Student: What is the target, and where does the binder sit on it?

Tutor: It is a VOC family protein from Actinomycetota. The site spans an exposed strand, several loops and a short helix, mixing hydrophobic and charged side chains. The structures and binding effects we discuss are all computed, and none is measured.

Student: The target sequence is: MLELDHVFCVINELDQTADRLKRRGWLLDEGTVHTGQGTRNRRLLWPEQYLELLEVADYAEARANPLRFDLRAEWRSTGASPFGLVFRGQLPDEHRKDFVPYTDLGPLLWVHRDNLRGAARPQVFVLDTTKEDLEQRRPRSRRPNRLAQPRSPLHEVRVCGPERARLPPHTGPSVMQSSGSHHLELVAGDGPAQPVNQILTLRA

The starting design, a 73-residue minibinder, is: MKELYLIAIFKDGSKLEVYKDDKYYYFKYKKYRMEIAKDSYDANFEVALSASYANRRNDYKYFIVGDKEFKPK

Structure prediction before any mutation:
């Protein structure tokens, strides 16, 4: 069974965006650096999911990669989606044909075949994990005392854009897709929607 | 100094490696390169995913995590 692990947004000016979020009271985790793929990230944590803010740090490396995160970074001019959805769990056999292993970004990572044919749809990955793997995650039960950081798990993710991703069956937070300008909203518990598109549209 | 913590050598000759120092884990597998702070929420998870990949692939000639050696099924 699959469930949403995290959402990502390809942005520019990651350090500036992270600094603005920290001044507004968000707690950001230290990110990762993927040398050879031209990307780095910072993460905003919910108890069971996170938002990854992903920057293309090396356009030549990104352009050489078949996922073309360079196009997603320039989504305003390329027609690409800046968004991605990463699911965790074991990919059911009847859906396996829609995915291929993609170890260049990590062991156990699968990419949707649609995303190898173009960048107009949101990126879809599956992190092929067991329950035992997921038990190795550090508990996020220690809640930050910052006012902006939500304390409830994500309930819903709303992804708006001109093209929709084909999603595998999943449980946990609902992923709702709609047509329109690129927009992402994260909804935790019963709280109000948090329009993440403001984060994605900030300029340097 | 980085210290080797995990290595799997697969039958096709490829290697999955995790190194560590006081502050970071470093991952290497084919083109995959990643580093993560050990106090990050997902640091242990990333190490566990590397071991899980080797285990479930089950075609390694040699697989060690720390002091423990593993045998294929």
């Amino acid at each position: 069974m699959l469930e949403l692990d995290h959402v990502f947004c390809v942005i520019n000016e990651l350090d500036q965006t992270a600094d603005r979020l920290k001044r507004r009271g968000w707690l950001l985790d230290e990110g990762t650096v993927h040398t050879g793929q031209g990307t780095r990230n910072r993460r905003l944590l919910w108890p069971e999911q996170y938002l990854e803010l992903l920057e293309v740090a090396d356009y030549a490396e990104a352009r050489a990669n078949p996922l073309r995160f360079d196009l997603r970074a320039e989504w305003r001019s390329t027609g690409a989606s800046p968004f991605g959805l990463v699911f965790r769990g074991q990919l059911p056999d009847e859906h396996r044909k829609d995915f291929v292993p993609y170890t260049d970004l990590g062991p156990l990572l699968w990419v949707h075949r649609d995303n190898l044919r173009g960048a107009a749809r949101p990126q879809v990955f599956v992190l092929d994990t067991t329950k035992e793997d997921l038990e190795q995650r550090r508990p996020r039960s220690r809640r930050p005392n910052r006012l902006a950081q939500p304390r409830s798990p994500l309930h819903e993710v709303r992804v708006c854009g001109p093209e929709r991703a084909r999603l595998p069956p999943h449980t946990g937070p609902s992923v709702m897709q709609s047509s329109g300008s690129h927009h992402l909203e994260l909804v935790a518990g019963d709280g109000p929607a948090q329009p993440v598109n403001q984060i994605l549209t900030l300029r340097a | 100094m980085k210290e080797l913590y995990l290595i799997a050598i697969f039958k096709d000759g490829s290697k999955l490696e995790v190194y560590k120092d006081d502050k970071y884990y470093y991952f290497k597998y084919k083109k995959y390169r990643m580093e993560i702070a050990k106090d990050s929420y997902d640091a242990n998870f990333e190490v566990a995913l590397s071991a899980s990949y080797a285990n479930r692939r089950n075609d390694y000639k040699y697989f060690i995590v720390g002091d423990k050696e593993f045998k294929p099924k």

How do they meet?

Tutor: In the model, the binder's fourth strand pairs with the target's strand at Val33 and Thr35. The following binder loop faces a cluster of arginines, and the binder's helix lies near target Leu108 and Asp133.

Student: Does changing binder leucine 49 to tyrosine compromise recognition of the target?

Tutor: Yes, predicted recognition is badly compromised. Leu49, in the helix, rests against target Leu108, Leu127 and Asp133. Tyrosine adds hydrogen bonds to the backbone of target Pro107, Leu108 and Asp128, but leaves Asp133, and binder Lys31 loses target Asp104. The larger ring may displace the binder, costing more than the new bonds repay.

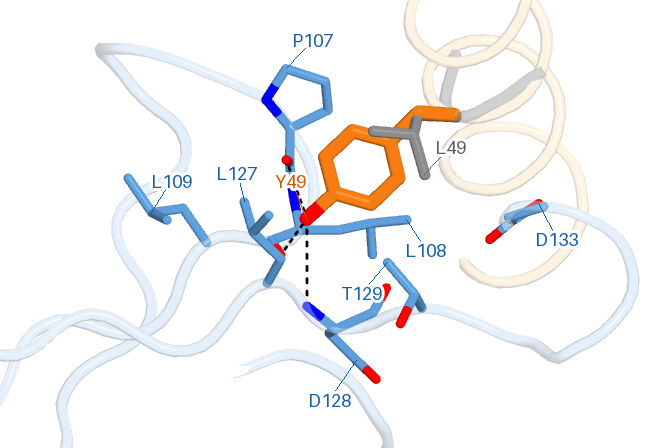
Leucine 49 to tyrosine near target Pro107, Leu108, Leu127 and Asp128, with the old side chain gray, the new one orange and target residues blue. Here and below, any dashes link polar atoms that lie close in one sampled model; some don't hold up in repeat predictions, and the text doesn't count them.

Student: Do tyrosine 41 to leucine and serine 52 to tyrosine together reduce the binder's hold?

Tutor: Yes, the predicted hold is greatly reduced, and no reliable binding arrangement emerges. Binder Tyr41, in the loop, lies against target Leu45, Arg138 and Arg140, while Ser52, in the helix, hydrogen-bonds to target Asp133. Losing a ring beside arginines could hurt, as could crowding a small polar position, but the effects can't be separated.

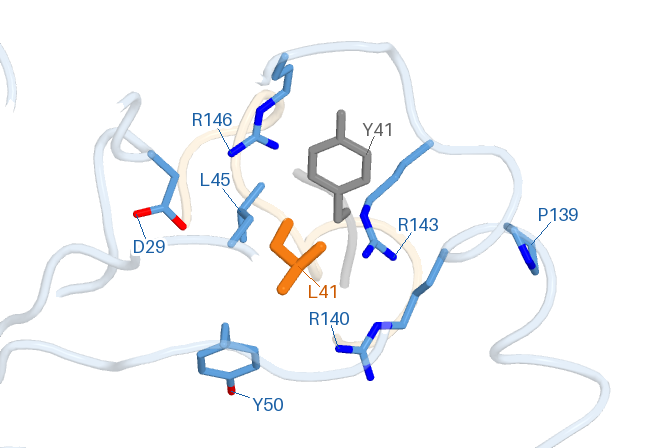
Tyrosine 41 to leucine near target Leu45, Pro139 and Arg140.

Student: Does binding get worse or better with aspartate 42 to threonine?

Tutor: Much worse, most likely. Asp42, in the binder's loop, forms salt bridges with target Arg43, Arg137 and Arg140. With threonine, the model finds no convincing placement for the binder. I infer that this positive patch needs a negative partner.

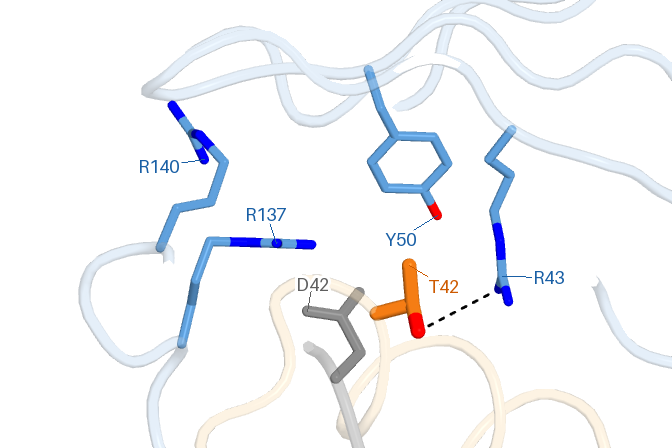
Aspartate 42 to threonine near target Arg43, Arg137 and Arg140.

Student: Does aspartate 42 to asparagine make the association less stable?

Tutor: Yes, the modelled association is far less stable. The binder sits differently, and Asn42 only grazes target Thr32, Arg43 and Tyr50, with the salt bridges gone. Asparagine keeps nearly the same shape without the charge, which suggests that shape alone is insufficient.

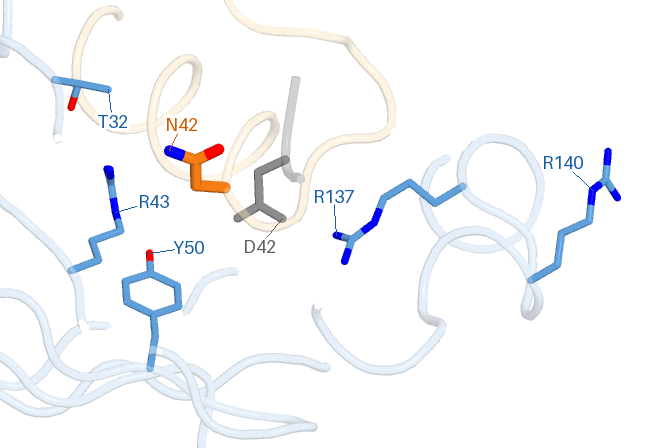
Aspartate 42 to asparagine near target Thr32, Arg43, Tyr50 and Arg140.

Student: Do glutamate 35 to histidine and tyrosine 41 to glutamate compromise recognition?

Tutor: Yes, severely in the prediction, which yields no dependable complex. Binder Glu35 pairs with target Val33 through its backbone, something histidine could in principle also do. Glu41 offers a negative charge near arginines but gives up the ring that covers target Leu45. Either substitution could be responsible.

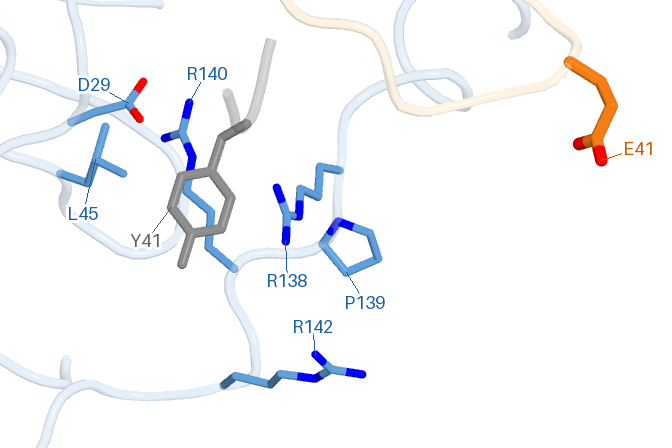
Tyrosine 41 to glutamate, overlaid on the earlier design's placement, near target Leu45, Arg138 and Arg140.

Student: Do serine 40 to glycine and aspartate 42 to alanine loosen the hold?

Tutor: Yes, the expected hold is far looser, and the binder's position becomes uncertain. Glycine removes the loop hydroxyl that bonds to target Asp29, and alanine removes the charge facing the arginines. The other Asp42 variants suggest that the second loss could suffice, so we learn little about Ser40.

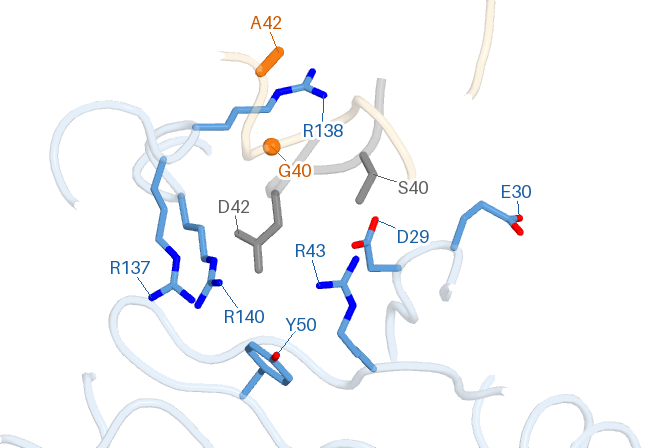
Serine 40 to glycine and aspartate 42 to alanine, overlaid on the earlier design's placement, near target Asp29, Arg43, Arg137 and Arg140.

Student: Is binding worse or better with serine 50 to alanine?

Tutor: Better, most likely, and this becomes the best design so far. Binder Ser50 only brushes target Pro107, and Ala50 has no lasting contact with the target. Binder Arg33 also stops resting against target Thr35, though their backbone bond remains. The contacts don't explain the gain. Alanine favors helices, so it may steady this one. Ala50 carries forward.

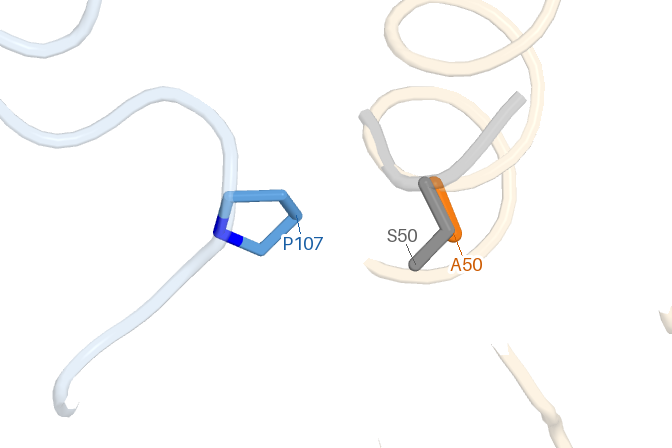
Serine 50 to alanine near target Pro107.

Student: Do isoleucine 36 to leucine and aspartate 42 to glutamate destabilize the association?

Tutor: Yes, predicted stability falls far below that of the best design so far, and the binder docks another way. Leu36, in the pairing strand, gives up isoleucine's contact with target Thr32 and just skims Arg43. Glu42 touches target Arg43 and Tyr50 but forms no salt bridge. The charge survives, so its reach may matter, although Leu36 could also be the cause.

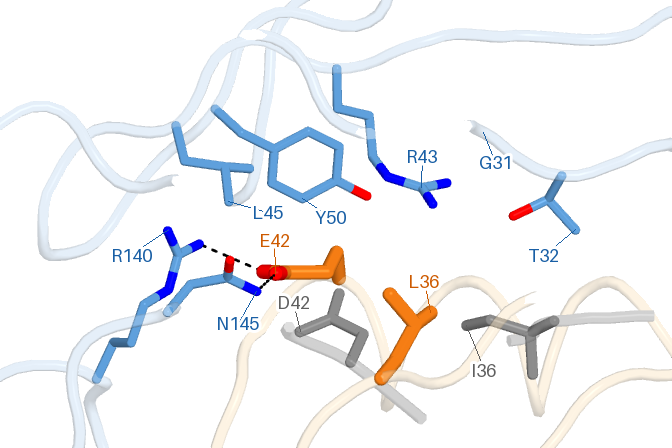
Isoleucine 36 to leucine and aspartate 42 to glutamate near target Thr32, Arg43, Tyr50 and Arg140.

Student: Does phenylalanine 45 to methionine compromise recognition?

Tutor: Yes, computed recognition suffers greatly. Phe45, in the binder's helix, lies across target Asp133, Leu134 and Arg137, and methionine keeps only Arg137. Binder Tyr41 gains target Tyr50, but Ala48 loses target Gln136, and Asp42 loses its bridge to Arg137. A flexible chain probably covers this surface less well than a flat ring.

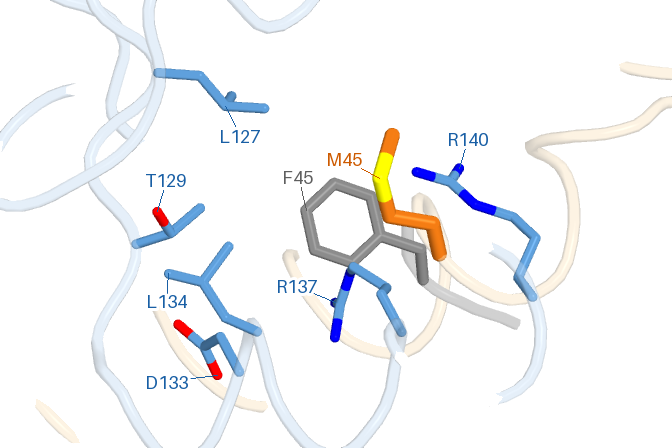
Phenylalanine 45 to methionine near target Asp133, Leu134 and Arg137.

Student: Does isoleucine 36 to valine reduce the hold?

Tutor: Yes, the predicted hold is much reduced. Valine still touches target Thr32, but binder Ser40 loses its hydrogen bond to target Asp29. Isoleucine's extra carbon may help position the neighboring loop, though the contacts hardly explain so large a drop.

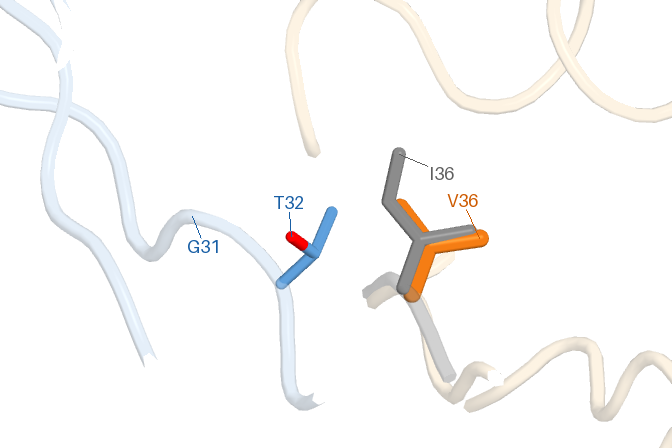
Isoleucine 36 to valine near target Gly31 and Thr32.

Student: Does binding get worse or better with phenylalanine 45 to isoleucine?

Tutor: Most likely far worse. Isoleucine touches target Gln136 and Arg137 but misses Asp133 and Leu134. Binder Ser40 also lets go of target Asp29, and Ala48 of Gln136. As with methionine, hydrophobicity without a ring seems inadequate.

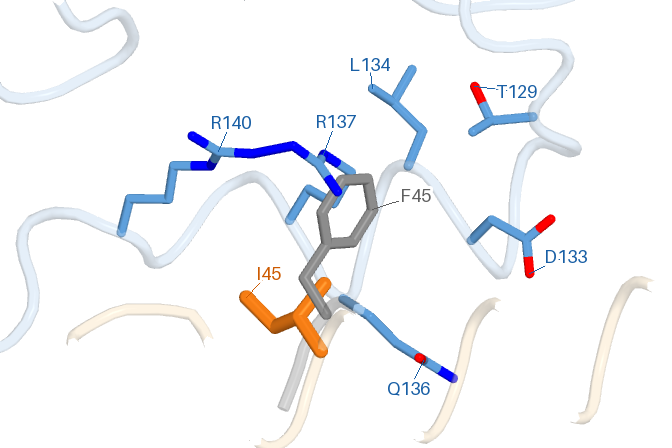
Phenylalanine 45 to isoleucine near target Asp133, Leu134, Gln136 and Arg137.

Student: Does arginine 56 to tyrosine make the association less stable?

Tutor: Yes, much less stable in the prediction, with no trustworthy arrangement. Arg56, in the binder's helix, makes salt bridges with target Asp128 and Asp133, bonds to the Asp128 backbone and lies along Leu108 and Thr130. Tyrosine has no positive charge, which this acidic patch presumably needs.

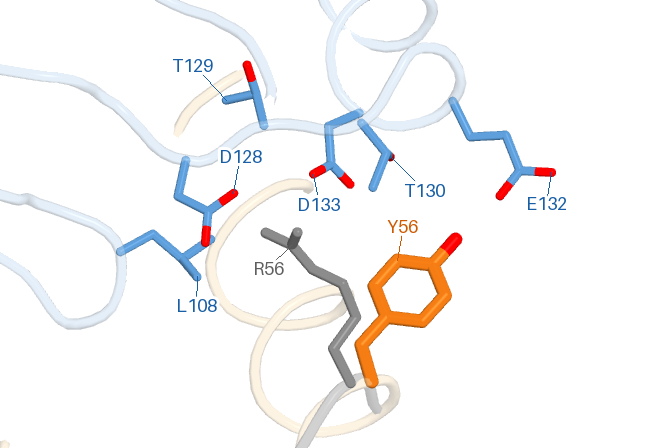
Arginine 56 to tyrosine, overlaid on the earlier design's placement, near target Asp128, Thr130 and Asp133.

Student: Do glutamate 35 to methionine and arginine 56 to methionine compromise recognition?

Tutor: Yes, modelled recognition is heavily compromised. The binder moves, leaving Met35 without the strand pairing to target Val33 and putting Met56 against target Pro66 and Leu67, away from the aspartates. That fits a need for charge at position 56, though Met35 may contribute.

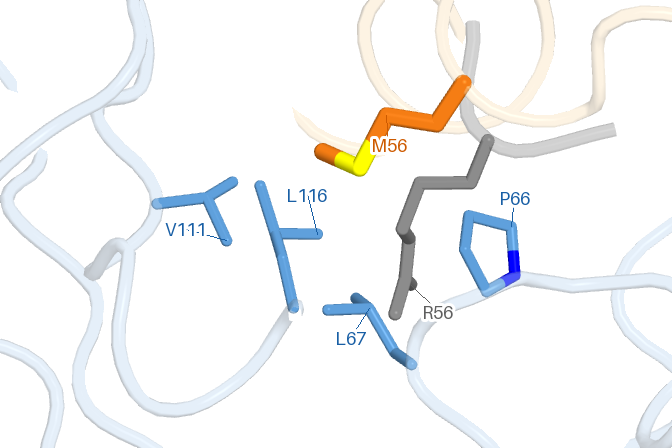
Arginine 56 to methionine, with the old binder overlaid on the new placement, near target Pro66 and Leu67.

Student: Do lysine 31 to proline and methionine 34 to glutamine weaken the hold?

Tutor: Yes, the expected hold is far weaker. Binder Lys31, in a loop, touches target Asp104, and Met34, in the strand, rests on target Thr32 and His34. The binder relocates, and neither replacement keeps a consistent contact. Proline may distort the approach to the strand, or polar glutamine may suit that surface poorly.

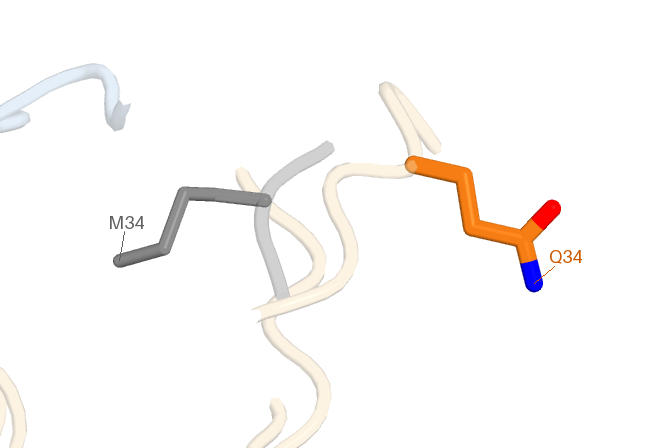
Methionine 34 to glutamine, with the old binder overlaid on the new placement and no target residue near enough to draw.

Student: Is binding worse or better with tyrosine 32 to tryptophan and phenylalanine 45 to tyrosine?

Tutor: Better, most likely, making this the best design so far. Trp32, in the binder's strand, keeps the contacts along target Asp104 to Pro107 and adds a hydrogen bond to the Leu105 backbone. Tyr45 retains phenylalanine's contacts and adds target Gln136. Binder Tyr41 gains hydrogen bonds to target Arg138 and the Pro139 backbone, and binder Glu46 gains a salt bridge to Arg43, while Asp42 loses its bridge to Arg137. Both substitutions keep an aromatic face and extend its reach, which may explain the gain. Neither can take sole credit, and both carry forward.

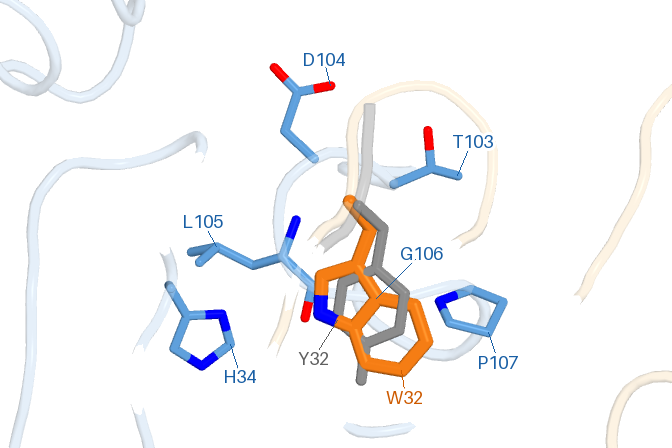
Tyrosine 32 to tryptophan near target Asp104, Leu105, Gly106 and Pro107.

Student: Do alanine 37 to leucine and tyrosine 53 to histidine destabilize the association?

Tutor: Yes, predicted stability drops sharply. Leu37, in the strand, still touches target Glu30. His53, in the helix, still meets target Pro107 and Leu108 and adds a bond to the Asp128 backbone. However, binder Ser40 loses its contacts with Glu30, and Tyr41 loses a hydrogen bond to Arg138. Leucine may crowd the loop, or histidine may cover the hydrophobic patch less well.

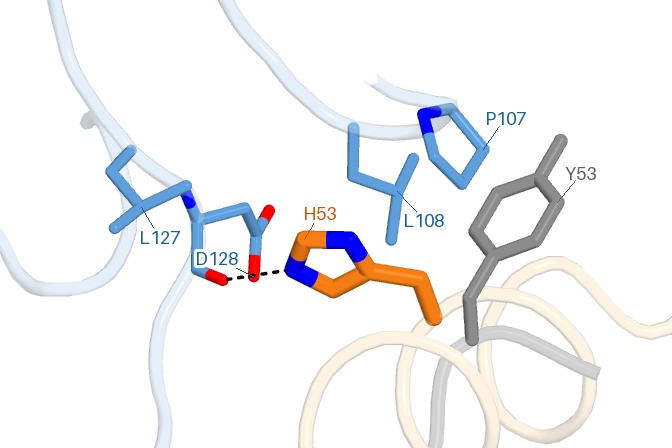
Tyrosine 53 to histidine near target Pro107, Leu108 and Asp128.

Student: Which design is best overall?

Tutor: The one with serine 50 to alanine, tyrosine 32 to tryptophan and phenylalanine 45 to tyrosine. It is predicted to bind better than the starting design, with a confidently modelled interface. Its sequence is: MKELYLIAIFKDGSKLEVYKDDKYYYFKYKKWRMEIAKDSYDANYEVALAASYANRRNDYKYFIVGDKEFKPK

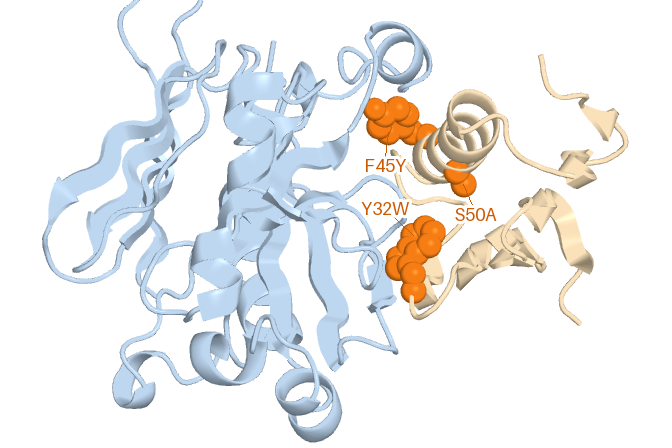
The final complex, with the target pale blue, the binder pale orange and the side chains that differ from the start as orange spheres.

Student: What does this target want from a binder?

Tutor: The predictions favor a strand paired with target Val33 and Thr35, with opposite charges on either patch nearby: binder Asp42 facing target Arg43 and Arg140, and binder Arg56 facing target Asp128 and Asp133. They favor aromatic rings at binder positions 32 and 45, with tryptophan and tyrosine the best pair tried, along with isoleucine at 36, leucine at 49 and alanine at 50. Binder Met34, Tyr41, Ser52 and Tyr53 look worth keeping, though each is changed only alongside another substitution.

They argue against neutralizing position 42 or 56, removing the ring at 45, shortening 36 or putting tyrosine at 49. An added hydrogen bond is no guarantee of better predicted binding when neighboring contacts are lost.